# Fitting a nanobody to a DUF6894 domain

A surface that mixes charged and nonpolar side chains poses a chemical problem: a binder must cover the nonpolar groups without stripping water from charges it cannot pair. The DUF6894 domain-containing protein of the Rhizobium/Agrobacterium group presented such a surface, spread over strands, loops and helices.

Target sequence: MTRYFFQIRRGGVTITDEEGDEFDSIDEAHANAIRAVRELLAARIKNGAMILDEHMEIRDETGALVVAVSFHDVIKRHLGR

Starting nanobody: QVQLVETGGGLVQAGGSLRLSCVASGGTSGIYEMGWFRQAPGKERDFVAGINWKSGSTYYQDSVKGRFTISRDNAKNTVYLQMNSLKPEDTAVYYCKALYYLNPDSLYLDSVWGRGTLVTVSS

Backbone model:
């Protein structure tokens, strides 16, 4: 179990995750981030909000960036191309 | 592939200062964040500082806050680490790391390390 912190970067603004959550592996934390991004995108569409190029960042306890998930890249995977 | 080259290491007395530079080349358009890690003899490589490439947001390990400053020059694809008030405990090989998207459609960051630069702080 390793504690990872999930924060959202929207341009120069960061929405921090002060508590974090524990996962058995970075792969599990990454999968969780992708699911969370999908939920946020769905809410944005449902509420008529713009989908901006944001990132969900996964950082460890030292502050090191481990993984980032682009909101734009997640939505692109659902476009018929 | 992104390649990283560090410079600026050397021998310095305690209380002194050094400025490290790391130049990125090759495929650099996908750089998301760059940073510095260090490895003292017999220890694991530890995070020192990071900077988000677009926003300039910075992150520091607690032990270096107030003494070290990370900065970037996007036009030169260069990240700097200004190290002030150096202590013998700061002695290590310092490695530059880049996290970057290999493809525009990738959900995963790749990482690459520089060769490292030795910093020795004498008492």
């Amino acid at each position: 179990m390793t504690r990872y912190f999930f924060q959202i970067r929207r341009g120069g603004v960061t929405i921090t995750d002060e508590e974090g959550d524990e996962f058995d592996s970075i792969d599990e934390a990454h999968a969780n981030a992708i699911r969370a991004v999908r939920e946020l995108l769905a809410a944005r569409i449902k509420n008529g909000a713009m989908i901006l190029d944001e990132h969900m960042e996964i950082r460890d306890e030292t502050g090191a960036l481990v993984v980032a998930v682009s909101f734009h890249d997640v939505i692109k995977r659902h476009l018929g191309r | 592939q992104v390649q990283l080259v560090e410079t600026g290491g050397g021998l310095v007395q305690a209380g002194g200062s050094l400025r490290l530079s790391c130049v990125a080349s090759g495929g650099t358009s996908g750089i998301y964040e760059m940073g510095w890690f260090r490895q003292a003899p017999g220890k694991e490589r530890d995070f020192v500082a990071g900077i988000n490439w677009k926003s300039g947001s910075t992150y520091y390990q607690d032990s270096v806050k107030g003494r070290f400053t990370i900065s970037r020059d996007n036009a030169k694809n260069t990240v700097y680490l200004q190290m002030n008030s150096l202590k013998p405990e700061d002695t290590a090989v310092y490695y530059c790391k880049a996290l970057y998207y290999l493809n525009p459609d990738s959900l995963y960051l790749d990482s690459v390390w520089g060769r490292g630069t030795l910093v020795t702080v004498s008492s």

All structures and binding effects described here were computed, not measured. Residues are numbered sequentially along each chain, not by an antibody scheme. Every edit was made in the nanobody, on the best design so far, called the parent. A mutant's edits were kept only if it became the new parent.

## The strand face

The first mutant changed asparagine 52 to aspartate and serine 57 to tyrosine, and predicted affinity decreased. In the parent, both CDR2 residues met Arg9 on a target strand, Asn52 by packing and Ser57 by a hydrogen bond. The mutant could not be placed reliably, so neither edit could be singled out.

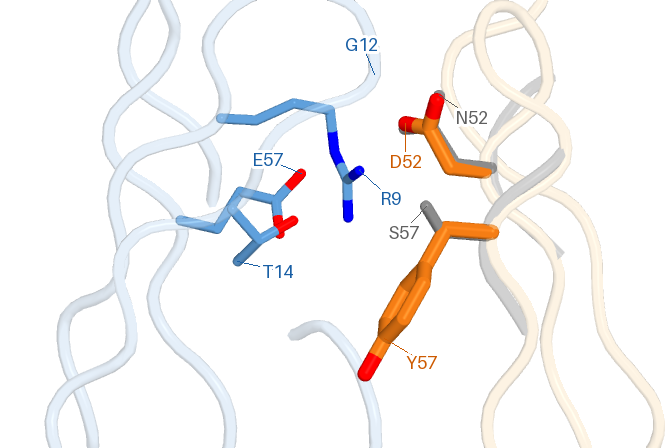
Asparagine 52 to aspartate and serine 57 to tyrosine on the parent's pose near target Arg9, with old side chains gray, new ones orange and target residues blue. Throughout, dashed lines are the polar contacts of just the one model drawn; the text follows the consensus of the predictions, so the two can differ.

Combining tyrosine 32 to isoleucine, leucine 99 to glutamate and leucine 107 to isoleucine lowered predicted affinity. Tyr32 in CDR1 had lain against target His55, Glu57, Leu65 and Ala68, hydrogen bonding to Glu57. In CDR3, Leu99 had touched target Leu65, and Leu107 the target's helical Asp73, Val74 and Arg77. The new pose was uncertain, but a charge beside a leucine may have been costly.

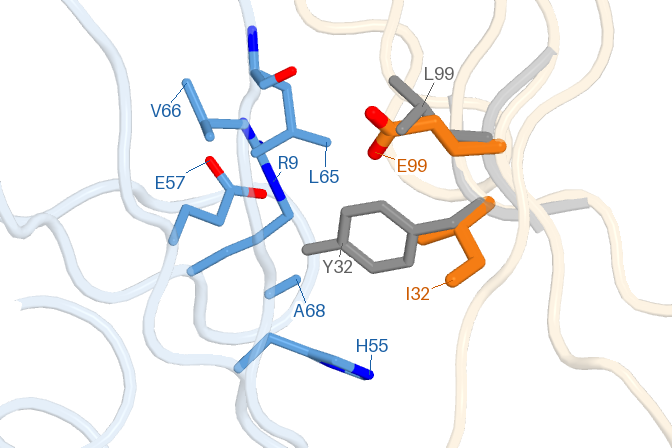
Tyrosine 32 to isoleucine and leucine 99 to glutamate on the parent's pose, near target His55, Glu57 and Leu65.

With serine 57 to aspartate alone, predicted affinity increased. The hydrogen bond to target Arg9 became a salt bridge, and this charge pairing apparently outweighed the loss of packing between binder Tyr101 and target His55. The mutant became the parent.

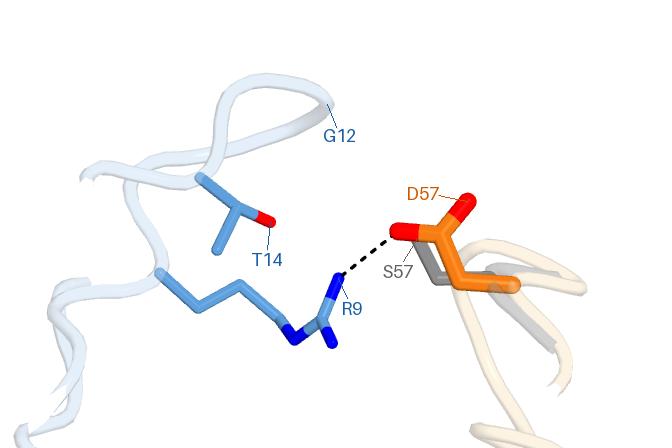
Serine 57 to aspartate beside target Arg9, Gly12 and Thr14.

Serine 55 to tyrosine, tyrosine 108 to aspartate and leucine 109 to isoleucine together gave much lower predicted affinity. Ser55 had hydrogen bonded to target Arg9, Tyr108 had rested on target His30, and Leu109 had grazed target Leu65 and Ala68. No dependable pose emerged to show which change mattered.

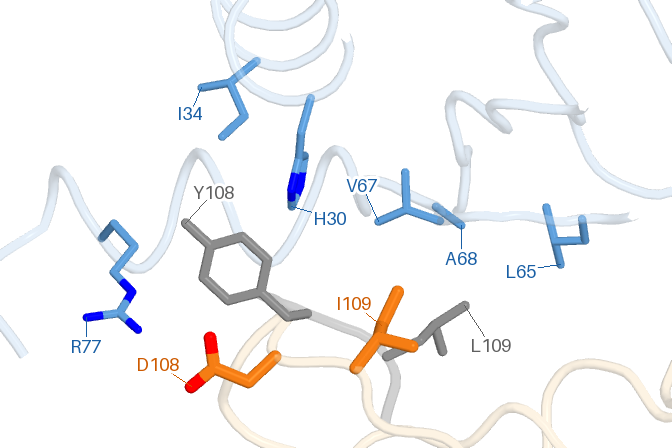
Tyrosine 108 to aspartate and leucine 109 to isoleucine on the parent's pose, near target His30, Leu65 and Ala68.

Tyrosine 32 to isoleucine, now on its own, decreased predicted affinity sharply. Isoleucine offers neither a flat ring to lay against target His55 and Leu65 nor a hydroxyl for target Glu57. The mutant's pose was unresolved, but those losses were a plausible cause.

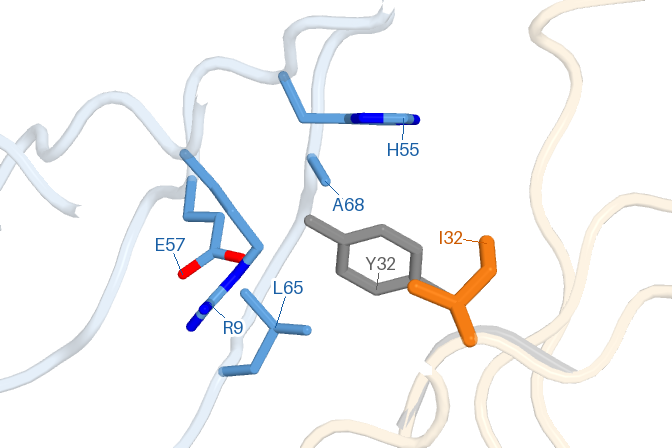
Tyrosine 32 to isoleucine on the parent's pose, near target His55, Glu57 and Leu65.

## CDR3 and the helical edge

Predicted affinity was lower after changing aspartate 105 to tyrosine. A salt bridge to target Lys76 gave way to a glancing contact, and binder Leu107 lost its packing on target Asp73. The bulky, neutral ring may have unsettled this part of CDR3.

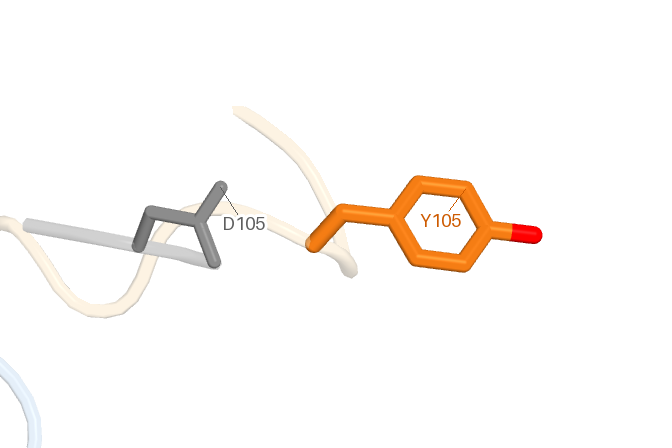
Aspartate 105 to tyrosine, with the parent laid onto the mutant's pose and no target residue near enough to draw.

A mutant carrying proline 104 to glutamate, leucine 107 to proline and aspartate 110 to serine showed a large decrease in predicted affinity. Of these positions, only 107 had held steady contacts, with target Asp73 and Arg77. Proline restricts the backbone and might have distorted the loop, though there was no trustworthy pose to confirm this.

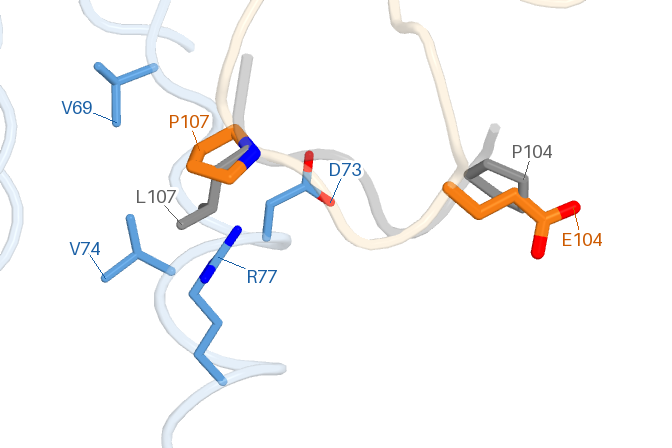
Proline 104 to glutamate and leucine 107 to proline near target Asp73, Val74 and Arg77.

## The polar patch and its neighbours

Predicted affinity fell steeply with glutamate 33 to alanine, asparagine 52 to tyrosine and leucine 107 to alanine. Glu33 in CDR1 had formed a salt bridge with target Arg59 and touched target Leu65, despite sitting near the like charge of target Glu57. The alanines removed that carboxylate and shortened the side chain facing the helix, while tyrosine added bulk by target Arg9. The resulting arrangement was unclear.

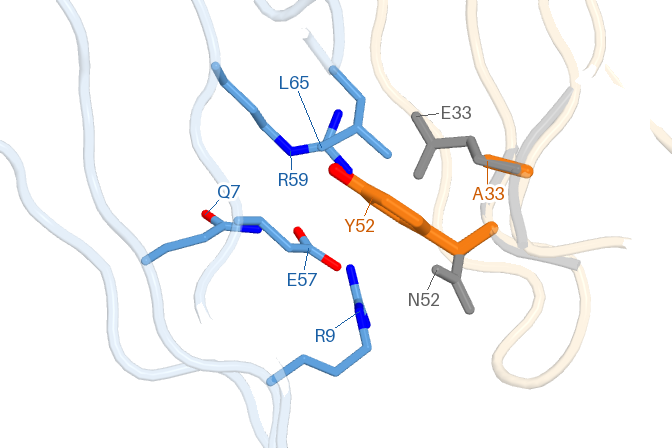
Glutamate 33 to alanine and asparagine 52 to tyrosine on the parent's pose, near target Arg9, Glu57 and Arg59.

Pairing tyrosine 32 to leucine with leucine 99 to tyrosine also left predicted affinity far lower, with no settled pose. Leu99 had only brushed target Leu65. Leucine at 32, like isoleucine, could not hydrogen bond to target Glu57, which might alone have explained the result.

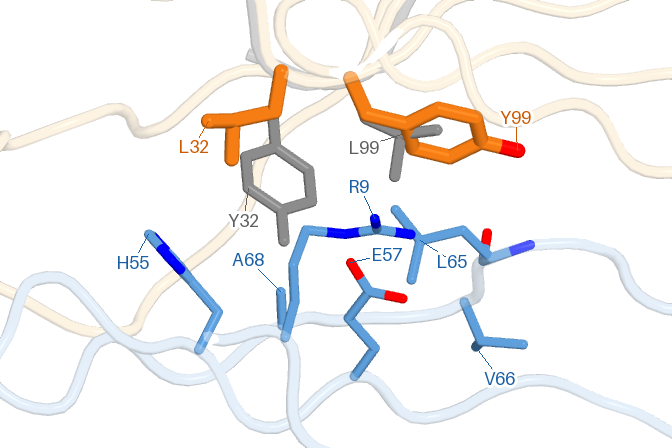
Tyrosine 32 to leucine and leucine 99 to tyrosine on the parent's pose, near target Glu57 and Leu65.

The next mutant took aspartate 57 to leucine, leucine 107 to valine and tyrosine 108 to phenylalanine, and predicted affinity decreased greatly. It gave up the charge paired with target Arg9 and trimmed the side chains facing target Asp73, Arg77 and His30. The lost salt bridge was a likely contributor, although the complex could not be modelled with confidence.

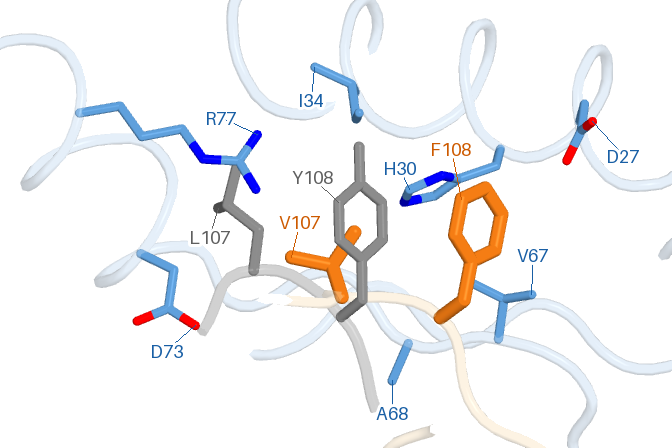
Leucine 107 to valine and tyrosine 108 to phenylalanine near target His30, Asp73 and Arg77.

Serine 55 to aspartate with tyrosine 59 to aspartate produced a much lower predicted affinity. Both CDR2 residues had hydrogen bonded to target Arg9, and Tyr59 had also bonded to target Gln7 and lain against target Arg59. The pose was doubtful, but the short carboxylates may have crowded binder Asp57 with like charge while failing to replace the ring.

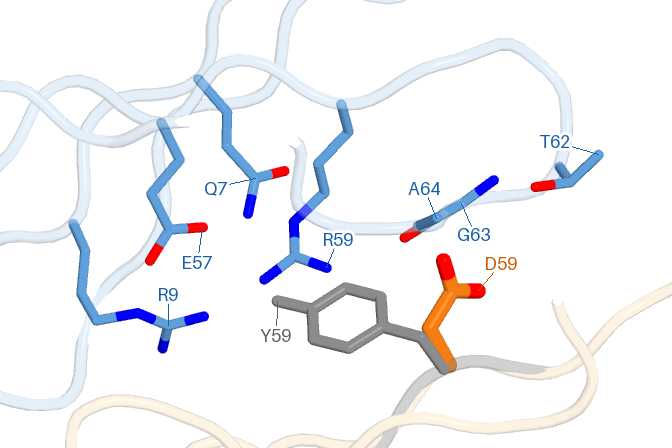
Tyrosine 59 to aspartate on the parent's pose, near target Gln7, Arg9 and Arg59.

When glutamate 33 to alanine was joined by aspartate 57 to glutamate and tyrosine 101 to phenylalanine, predicted affinity dropped far below the parent's. These edits removed the partner of target Arg59, lengthened the partner of target Arg9 and deleted a hydroxyl that had hydrogen bonded to target His55. Without a credible pose, their effects could not be separated.

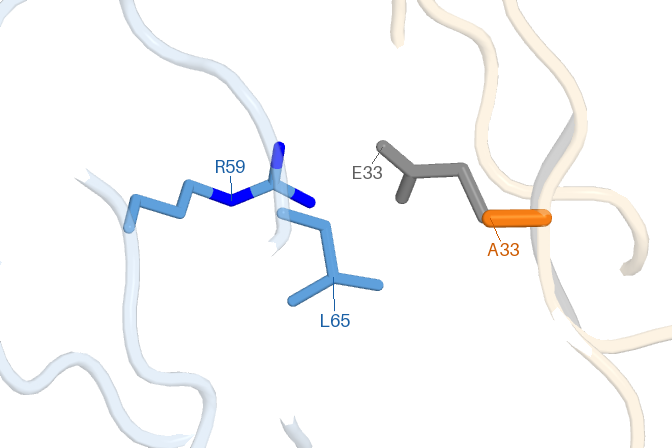
Glutamate 33 to alanine on the parent's pose, beside target Arg59 and Leu65.

A large decrease in predicted affinity followed leucine 107 to asparagine and tyrosine 108 to leucine. The old side chains had packed on target Asp73, Arg77 and His30. The new placement was unreliable, but a polar amide may have been a poor substitute for hydrocarbon against the helix.

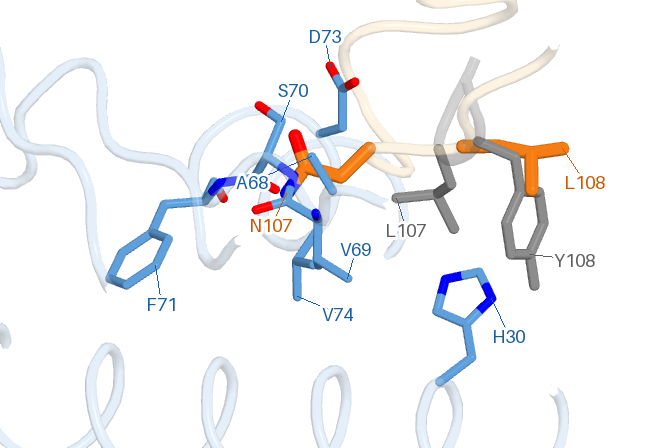
Leucine 107 to asparagine and tyrosine 108 to leucine on the parent's pose, near target His30, Asp73 and Val74.

Changing serine 55 to isoleucine and tyrosine 101 to histidine made predicted affinity much lower. Both edits removed hydroxyls, which had bonded to target Arg9 and His55 respectively. Isoleucine could not replace such a bond, and whether histidine did was unknown because the pose was indeterminate.

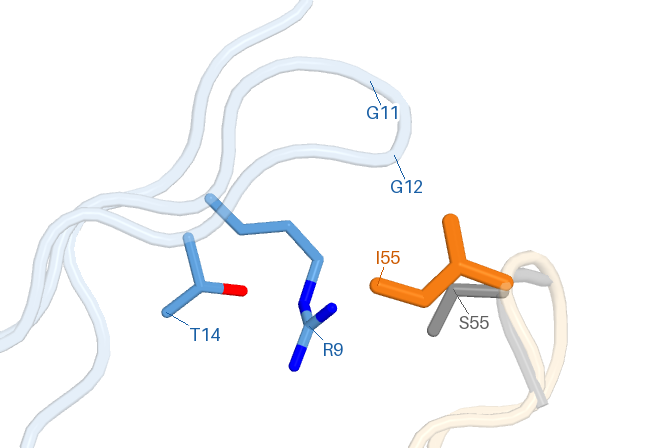
Serine 55 to isoleucine on the parent's pose, near target Arg9 and Thr14.

For tyrosine 32 to tryptophan, asparagine 52 to tyrosine and aspartate 105 to serine, predicted affinity decreased markedly. Larger rings replaced the residues fitted against target Glu57 and Arg9, and the charge facing target Lys76 disappeared. Crowding was possible, but no convincing pose was available to show it.

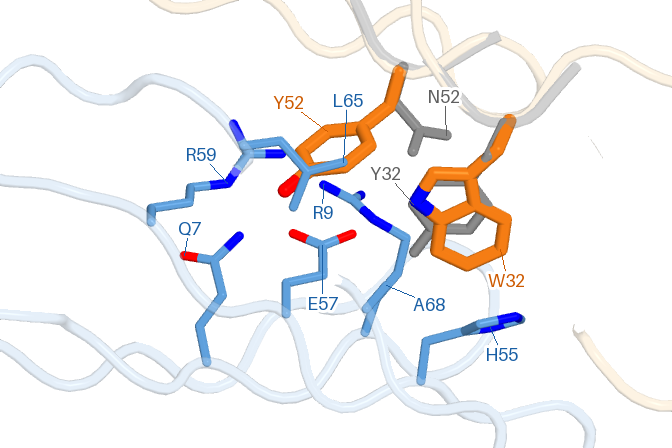
Tyrosine 32 to tryptophan and asparagine 52 to tyrosine on the parent's pose, near target Arg9, His55 and Glu57.

## Along CDR3

Leucine 99 to phenylalanine with leucine 102 to proline gave higher predicted affinity. Phe99 packed against Leu65 in a target loop, which leucine had only skimmed, suggesting better nonpolar coverage. Position 102 made no lasting contact before or after, though proline may have stiffened CDR3. Both edits passed into the new parent.

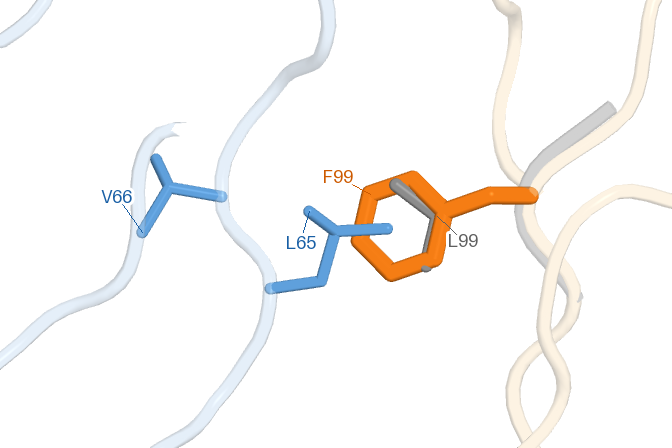
Leucine 99 to phenylalanine beside target Leu65 and Val66.

Predicted affinity increased with tyrosine 101 to tryptophan, leucine 107 to isoleucine and tyrosine 108 to methionine. Position 101 traded its hydrogen bond to target His55 for packing across target His55, Ala68 and Ser70. Leu107 had touched target Asp73 and Lys76 in this parent, whereas Ile107 reached target Ile34, Asp73, Val74 and Arg77 and formed a backbone hydrogen bond with target Ser70. Position 108 left target Arg77, where tyrosine had packed and hydrogen bonded, for target His30 and Val67.

Nearby, binder Asp105 regained its salt bridge with target Lys76, and binder Leu109 gained packing on target Val67 and a backbone hydrogen bond with target Ala68. The edits together seemed to seat CDR3 along the strand edge, and all were carried forward.

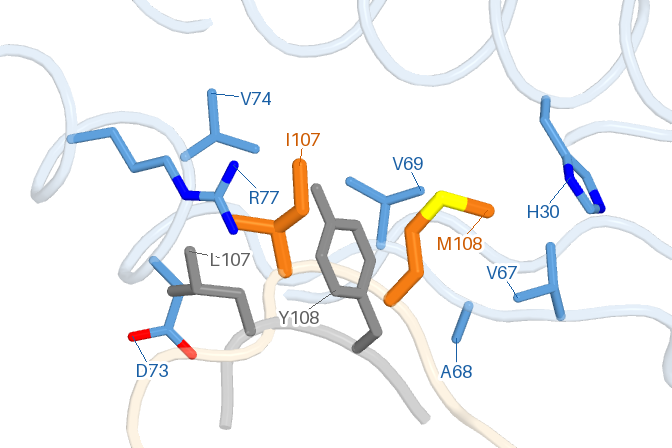
Leucine 107 to isoleucine and tyrosine 108 to methionine among target His30, Val67, Val74 and Arg77.

With asparagine 103 to glycine, proline 104 to aspartate and aspartate 105 to glutamate, predicted affinity was higher, and the mutant replaced the parent. Position 103 remained clear of the target, and position 104 lost faint contacts with target Asp73 and Lys76. Position 105 exchanged its salt bridge to target Lys76 for a light touch on target Arg77. These contacts did not explain the gain.

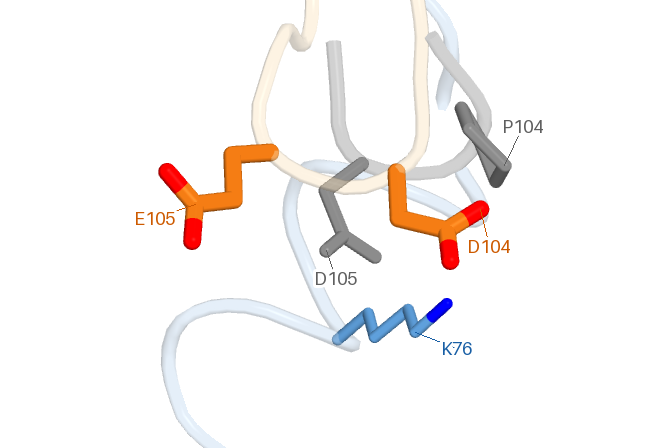
Proline 104 to aspartate and aspartate 105 to glutamate near target Lys76.

## The interface as a whole

That last mutant was the best design, with a confidently modelled interface and a predicted affinity far higher than the starting nanobody's.

Final nanobody: QVQLVETGGGLVQAGGSLRLSCVASGGTSGIYEMGWFRQAPGKERDFVAGINWKSGDTYYQDSVKGRFTISRDNAKNTVYLQMNSLKPEDTAVYYCKAFYWPGDESIMLDSVWGRGTLVTVSS

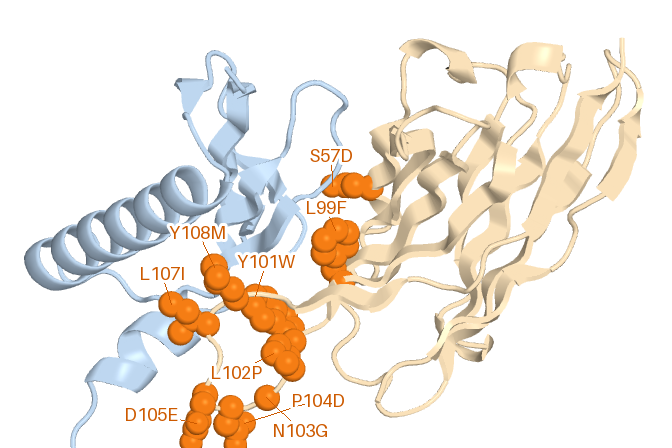
The final complex, with the target pale blue, the nanobody pale orange and side chains that differ from the start as orange spheres.

At the polar patch, the predictions favored binder Tyr32 against target His55 and Glu57, and an aspartate at binder position 57 for target Arg9, both supported by single edits. Binder Asn52, Ser55 and Tyr59 completed the surroundings of that arginine, and binder Glu33 paired with target Arg59. Framework Phe47, never edited, covered the target loop from Thr62 to Ala64.

In CDR3, the predictions favored nonpolar side chains, although the evidence came from combined edits: aromatic Phe99 on target Leu65, broad Trp101 by target His55 and Ala68, branched Ile107 against the target helices, and Met108 and Leu109 around target Val67. Backbone hydrogen bonds to target Ala68 and Ser70 accompanied this packing, while the salt bridge to target Lys76 was dispensable.

The predictions argued most directly against isoleucine at binder position 32 and tyrosine at 105. More tentatively, they disfavored removing Glu33, adding bulk or further acids around target Arg9, and placing small or polar side chains at binder position 107.